Mutating a minibinder against an Austropuccinia psidii RNase H-like protein

The target was the reverse transcriptase RNase H-like domain-containing protein from Austropuccinia psidii MF-1.

Target sequence: MTEETVKEYEELKNSLINAPFLLMPDWKLPFKLYIDACVEGLGAALHQTRIINENPVEGLICFISRQIKPTEERYGESQMECLCLVWALEKLHYYLDGKVFDVITDCNAVKSLFKMKTPNRNMSRWQIAIQEYRGNMTIVHKSGNIY

Starting binder sequence: MRISPLLEAAAQIIALVALRQDAPVRLKAIRDGDEEIGSSPLRYEENDDGTVSVDDLELPDDPDVTYIFEVIP

Co-folded model of the target and the binder:
């Protein structure tokens, strides 16, 4: 395992470590979607928070992952994180369709995806793919602080 | 072909939580276009130091395939 690989997915690993329970979805509650992209792959973790004995408990509903395709190796970090969101929304559509959720990301470029004025062909498809989630999705940038 | 370091790390963390919770988890492989091409229970063994060793994952290492860990209902 290279130093780059270890560093780049530490935030997604932390989301898994900090969610000490495996959960079945409660369809009446909002979701949290953690995304992270690195040189070796895309990852996303779907969480919910429950109240157990008057305490909030965050747990994992599912985790998805894939490798980078050869055609994707030329993408910059911003494009990779945007790709990761689009892929995760597509693969987790069963869970997220019509539901309220936060997307937790360490990359500001994901917020900018909605604002691109002259997107290239890939970005245009990505903007369309996330349109169905716009009313229910909130993108949260996790910056600076250790958690 | 070997599984990526990210998938292997996720498998180990999820197996530890599954062991602690006695909750079975499966690993599925989904091809682009949402075709499920494989599914198996996540298999693991508890080590003496409280960590887990995940048994060999038999799913293909293919960038067109998405791997999904989820609780077995």

All structures and binding changes described here were predicted by computation, and none was measured.

Round 1 changed F to L at position 69, in the binder's fifth strand. The phenylalanine had rested against target F63 and shared a backbone hydrogen bond with it. The mutant ranked better and became the reference, the design on which further mutations were built. Leucine kept both interactions, although binder V71 lost touch with target L22. The smaller side chain may have fitted more easily beside the target's ring.

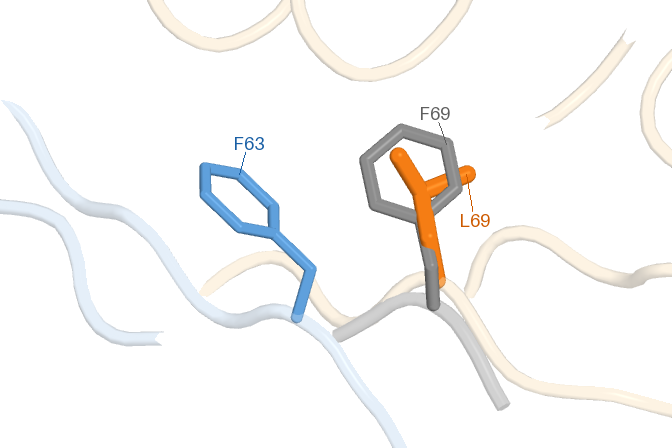
F to L at binder position 69 beside target F63, with the old side chain gray, the new one orange and the target's residues blue. These views use one predicted model apiece and draw its polar contacts as dashes; a bond that most other predictions lack is treated as absent in the text.

Round 2 changed M to S at position 1, where the methionine had no stable contact with the target. This design was predicted to bind better and became the new reference. Serine only grazed target Q67, and binder P5 lost its contact with target E40, so the contacts did not explain the gain.

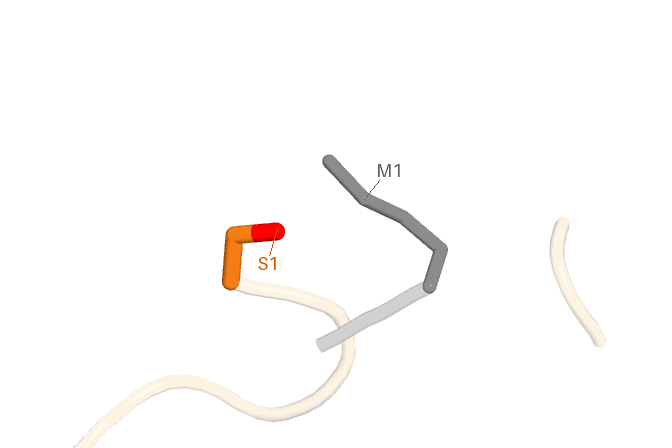
M to S at position 1, with the old binder overlaid on the new pose and no target residue near enough to draw.

Round 3 tried S to E at position 4, a loop residue with no steady partner on the target. The ranking was essentially unchanged, and the reference stayed. Glutamate found no partner either, which probably left its charge with little effect.

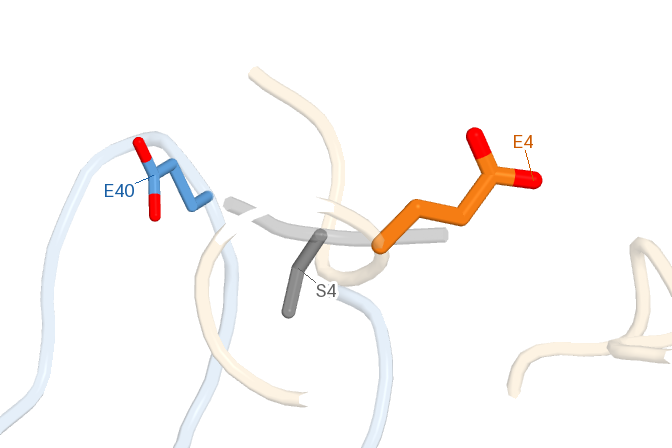
S to E at position 4, shown with target E40.

Round 4 combined A to V at position 9, A to Q at position 18 and V to I at position 65. In the binder's helix, A9 had lain against target K13 and A18 had brushed L22, while loop residue V65 had skimmed target S65 and R66. The combination ranked far worse and was dropped. V9 added target Y9, the other two kept their faint contacts, and binder I14 lost target F63. Extra bulk may have disturbed the seating of the helix, but no single mutation could be blamed.

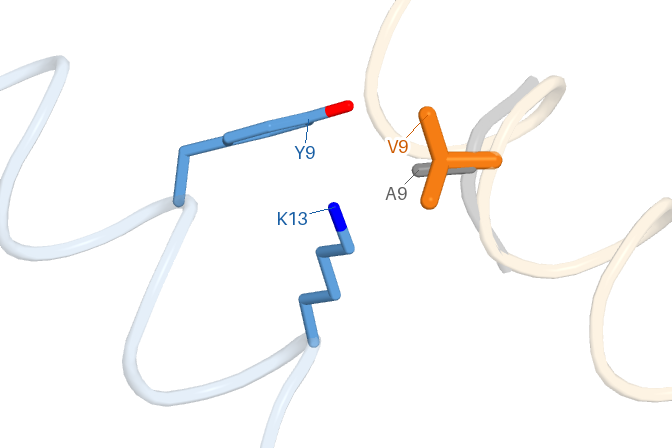
A to V at position 9, with target Y9 and K13.

Round 5 changed I to Y at position 30, in the first strand, where isoleucine had lightly touched target K91. The mutation was expected to reduce affinity and was not kept. Tyrosine made no lasting contact, while binder E70 gained target C62 and binder L7 lost target F63. The large ring may have shifted the binder without offering anything in return.

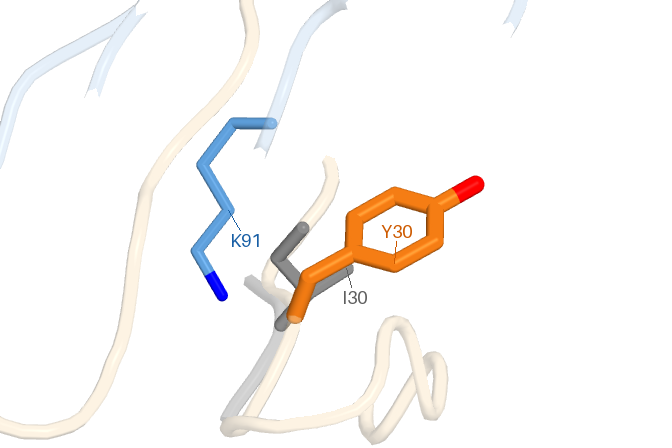
I to Y at position 30, with target K91.

Round 6 changed L to K at position 7, a helix residue that had leaned on target F63. The mutant was predicted to bind far worse, so leucine stayed. Lysine only brushed target S65. Despite a few gains elsewhere, binder L6 lost target F63, binder V17 lost target F21, and binder R2 lost a backbone hydrogen bond to target Q67. A charged side chain probably suited this nonpolar patch poorly.

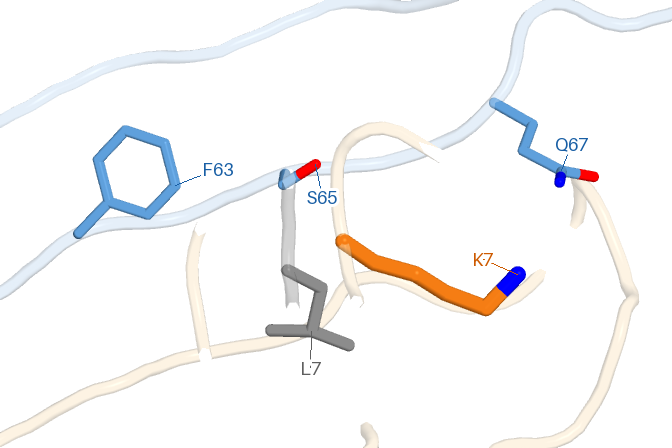
L to K at position 7, with target F63, S65 and Q67.

Round 7 tested Y to Q at position 67, whose backbone in the fifth strand had been hydrogen bonded to that of target S65. It ranked worse and was set aside. Glutamine kept that bond and added another to S65, but binder L7 and I14 both came away from target F63. The aromatic ring may have supported the neighboring packing in a way that a hydrogen bond could not replace.

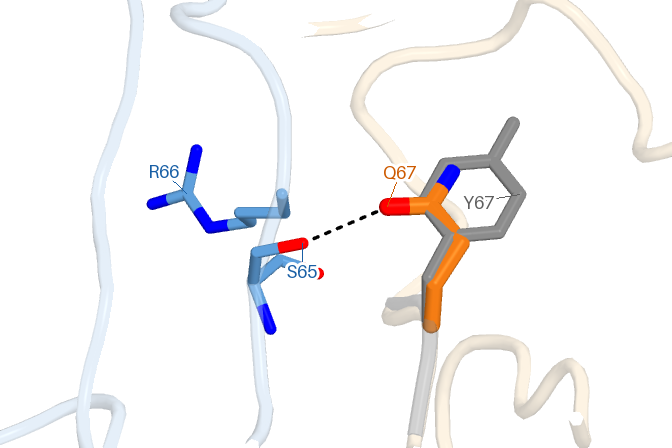
Y to Q at position 67, with target S65 and R66.

Round 8 changed D to E at position 64, a loop residue that had formed a salt bridge with target K69. Predicted binding stayed about level, and the reference was retained. Glutamate preserved the bridge and also lay along the lysine, while binder R2 lost its bond to target Q67. The flexible lysine could apparently accommodate either length of acid.

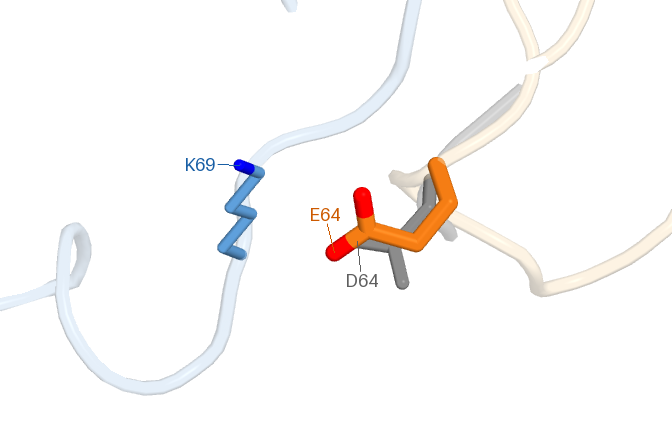
D to E at position 64, with target K69.

In round 9 the mutation was I to L at position 68, which had sat against target I64 from the fifth strand. The design ranked about the same and was not adopted. Leucine reached target C62 as well as I64, while binder L7 lost target F63. The two nonpolar isomers seemed to cover this surface comparably.

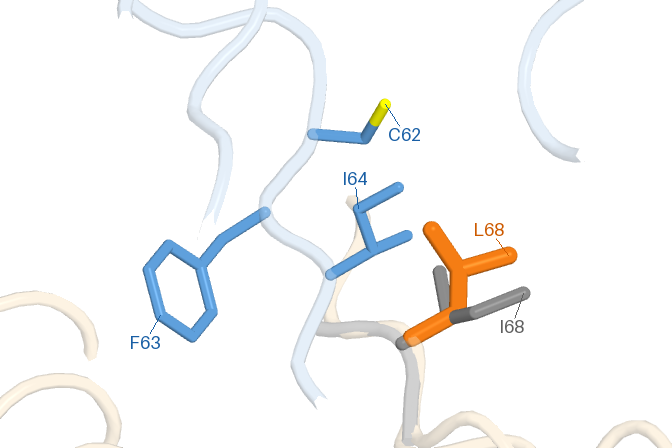
I to L at position 68, with target C62, F63 and I64.

Round 10 changed L to F at position 7, again replacing the leucine beside target F63. The mutant was predicted to bind worse and was discarded. Phenylalanine touched both F63 and S65 of the target, and binder P5 regained target E40, so lost contacts were not the explanation. Together with the lysine result, this suggested that the site depended on leucine's shape as well as its nonpolar character.

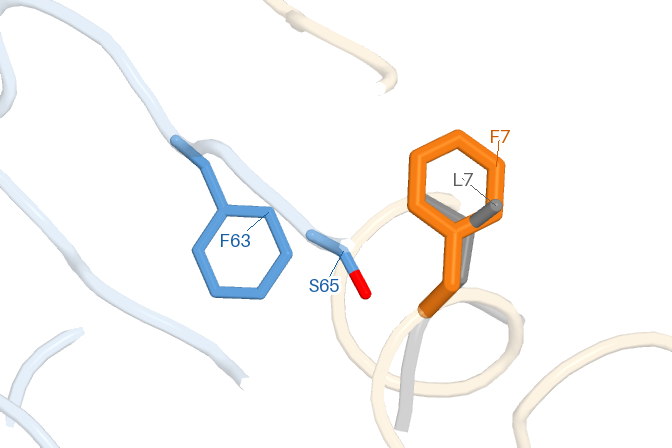
L to F at position 7, with target F63 and S65.

Round 11 combined V to I at position 17, Q to N at position 21 and D to F at position 34. In the helix, V17 had contacted target F21 and L22, and Q21 had hydrogen bonded to the backbone of L22. D34, in the second strand, had formed a salt bridge with target K91. The set ranked worse and was not carried forward. Binder I17 kept the same partners, N21 shifted to target F21 and the P20 backbone, and F34 lay against target E90 and K91. Losing the salt bridge or shortening the amide could have been costly, but the effects were not separated.

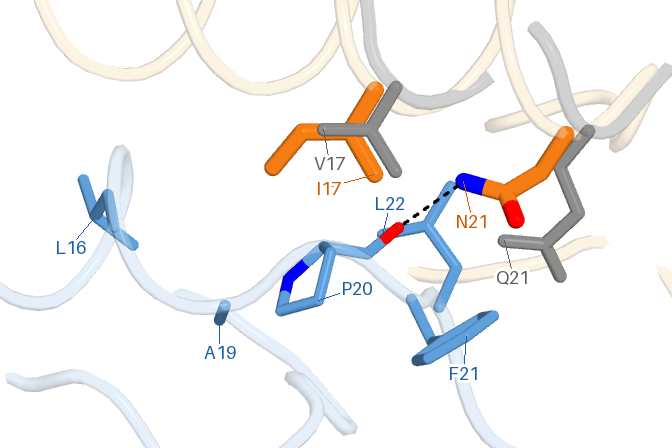
V to I at position 17 and Q to N at position 21, with target L16, A19, P20, F21 and L22.

Round 12 changed R to L at position 31, a first-strand residue in marginal contact with target K91. Expected affinity hardly moved, and arginine stayed. L31 made a backbone hydrogen bond to K91, while binder L7 lost target F63. Neither side chain appeared to matter much to the interface.

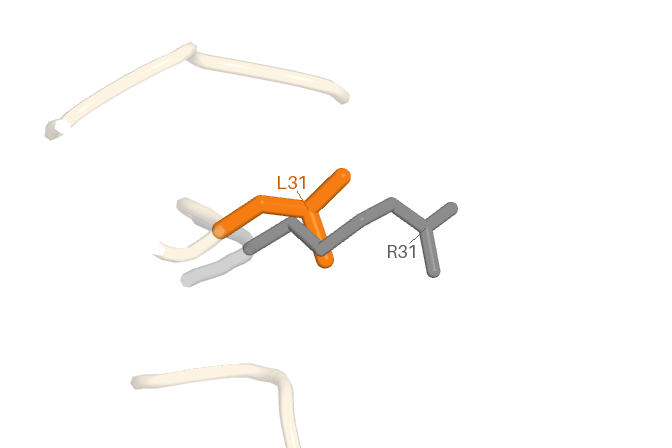
R to L at position 31, with no target residue near enough to draw.

Round 13 brought together S to P at position 1, A to E at position 23 and E to P at position 70. S1 had grazed target Q67, loop residue A23 had no steady partner, and E70 had lightly touched target I61, C62 and Y95. These mutations were expected to reduce affinity greatly and were dropped. P1 and E23 made no stable contacts, while P70 met target L22 and C62. However, binder I14 and L69 lost their packing with target F63, and binder V71 lost target M24. Proline lacks a backbone NH and may have distorted the fifth strand, though it was not tested alone.

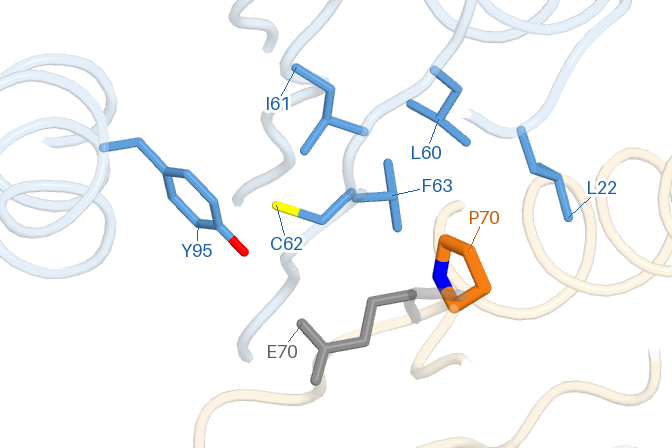
E to P at position 70, with target L22, L60, I61, C62, F63 and Y95.

Round 14 combined P to L at position 60, D to N at position 64 and V to L at position 71. Loop residue P60 had no steady contact, D64 had paired with target K69, and V71 in the fifth strand had touched target M24. The design ranked better and became the reference, with all three mutations kept. L71 spanned target L22, L23 and M24, N64 hydrogen bonded to K69, and binder L60 brushed target Q67. Binder P5, L7 and E70 also gained contacts, while I14 lost target F63. Wider nonpolar coverage by L71 was a plausible cause, but this round did not isolate it.

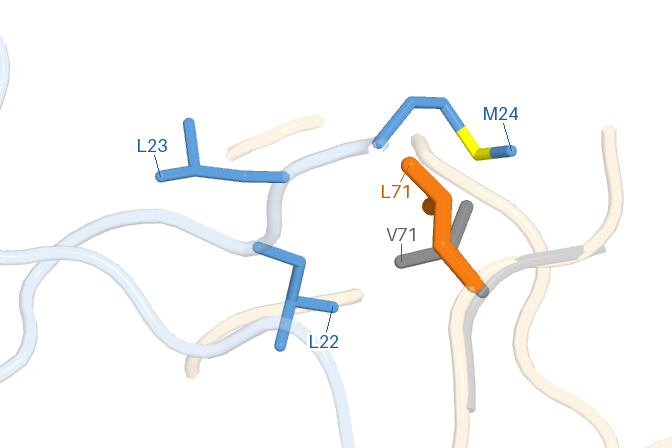
V to L at position 71, with target L22, L23 and M24.

Round 15 changed L to E at position 71, replacing the leucine that covered target L22, L23 and M24. The mutant was predicted to bind worse, and leucine remained. Glutamate still reached L22 and M24 but lost L23. Placing a carboxylate against these nonpolar residues probably carried a penalty for shedding water.

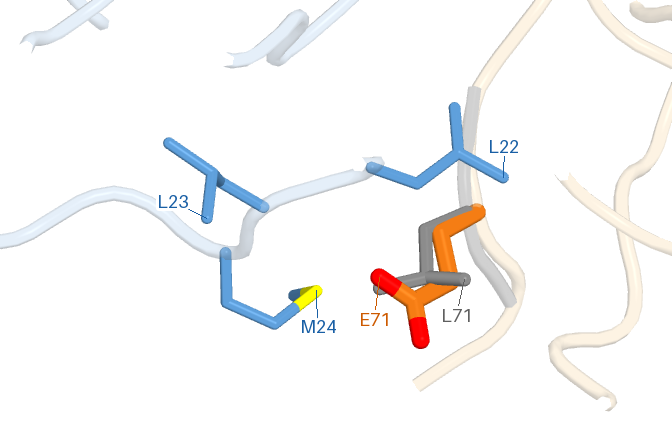
L to E at position 71, with target L22, L23 and M24.

Round 16 changed N to D at position 64, restoring the acid where asparagine had hydrogen bonded to target K69. The ranking held about steady, so the reference kept N64. The salt bridge returned without evident benefit. This implied that the gain in round 14 had come from position 60, position 71 or both.

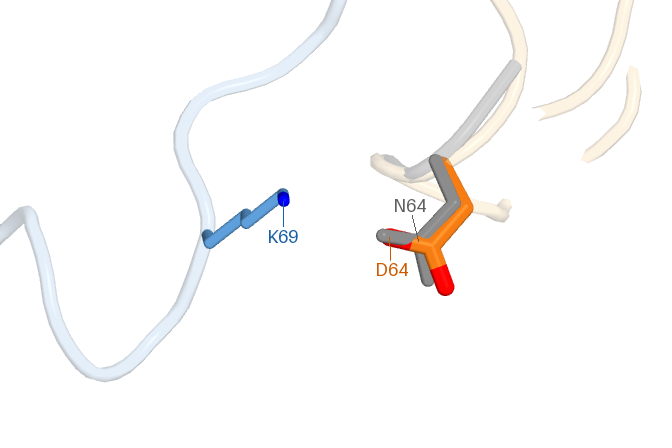
N to D at position 64, with target K69.

Round 17 combined I to E at position 14, D to E at position 32 and V to A at position 65. Helix residue I14 had nestled against target L22 and L60, whereas D32 had only skimmed target K91, and V65 target S65 and R66. The variant ranked far worse and was rejected. Its placement on the target was too uncertain for new contacts to be assigned. Burying a charge at position 14 seemed the likeliest cause, although the other mutations could have contributed.

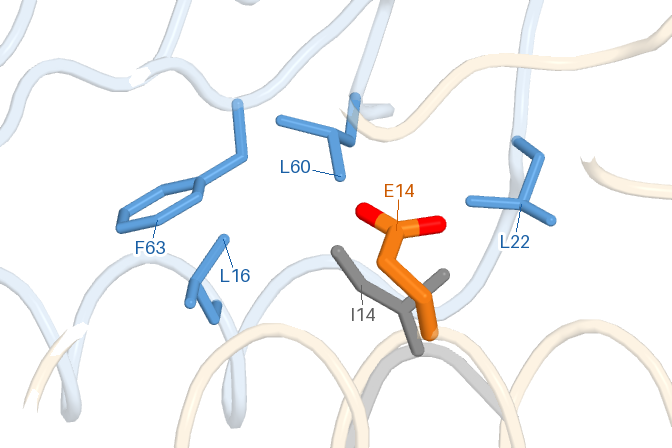
I to E at position 14, with the variant overlaid on the earlier design's pose beside target L16, L22, L60 and F63.

Round 18 changed L to M at position 6, a helix residue that had contacted target L12 and F63. Predicted affinity was much the same, and the reference stood. Methionine kept both partners and also reached target Y9, C38, L42 and G43. The cost of ordering a more flexible side chain may have offset its wider reach.

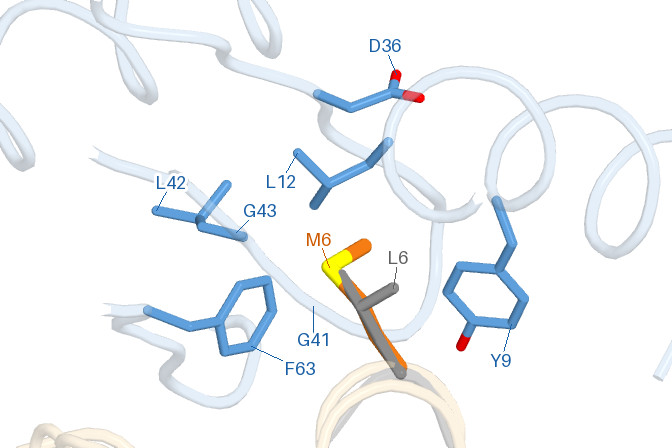
L to M at position 6, with target Y9, L12, D36, G41, L42, G43 and F63.

Round 19 changed R to N at position 2, a loop residue in slight contact with target Q67. It ranked about level with the reference and was not kept. Asparagine touched Q67 just as lightly, and binder D62 gained a backbone hydrogen bond to that residue. The positive charge appeared dispensable.

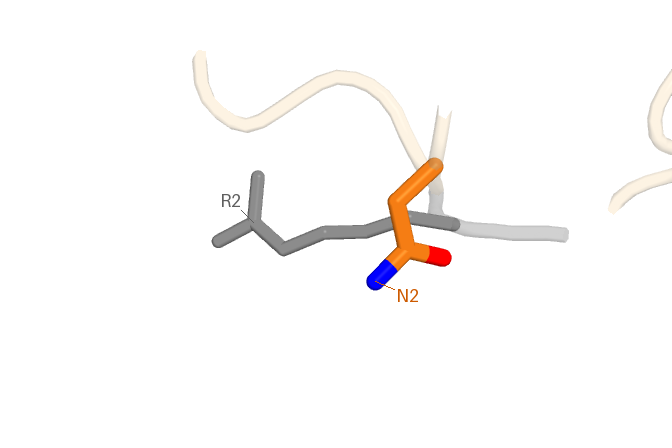
R to N at position 2, with no target residue near enough to draw.

The best design was the one from round 14, which ranked far better than the start and had a confidently predicted interface. It carried M to S at position 1, P to L at position 60, D to N at position 64, F to L at position 69 and V to L at position 71.

Final binder sequence: SRISPLLEAAAQIIALVALRQDAPVRLKAIRDGDEEIGSSPLRYEENDDGTVSVDDLELLDDPNVTYILELIP

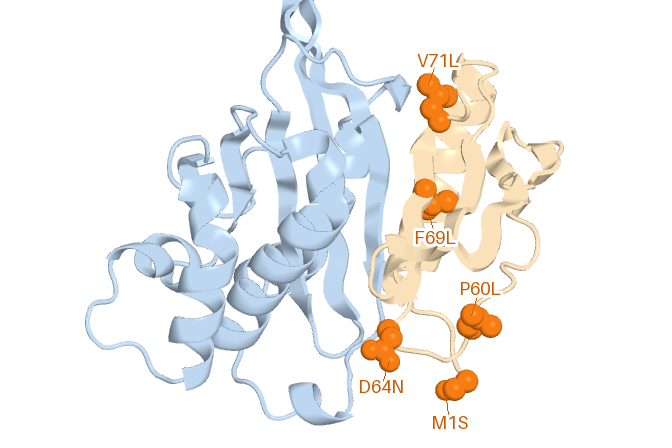
The whole final complex, with the target pale blue, the binder pale orange and the side chains that differ from the start as orange spheres.

For this target, the predictions favored a strand paired with the target's backbone, alongside a helix with a nonpolar face. In the strand, binder Y67 and L69 hydrogen bonded to target S65 and F63, with tyrosine preferred over glutamine at 67 and leucine over phenylalanine at 69. Position 68 accepted isoleucine or leucine against target I64, and position 71 suited leucine across target L22 to M24. In the helix, binder L6, L7 and A10 gathered around target F63, while I13, I14 and V17 covered target L16, I17, F21, L22 and L60. Polar links joined binder Q21, D34 and T66 to the target's L22 backbone, K91 and W87, respectively, and an acid or an amide at position 64 served about equally beside target K69.

The predictions disfavored lysine or a bulky phenylalanine at binder position 7, tyrosine at 30 and an acid at 71. Combined mutations also argued, less firmly, against a charge at 14, proline at 70, larger residues at the helix alanines 9 and 18, and disturbing the polar links at 21 and 34. Additional contacts alone did not reliably enhance predicted affinity.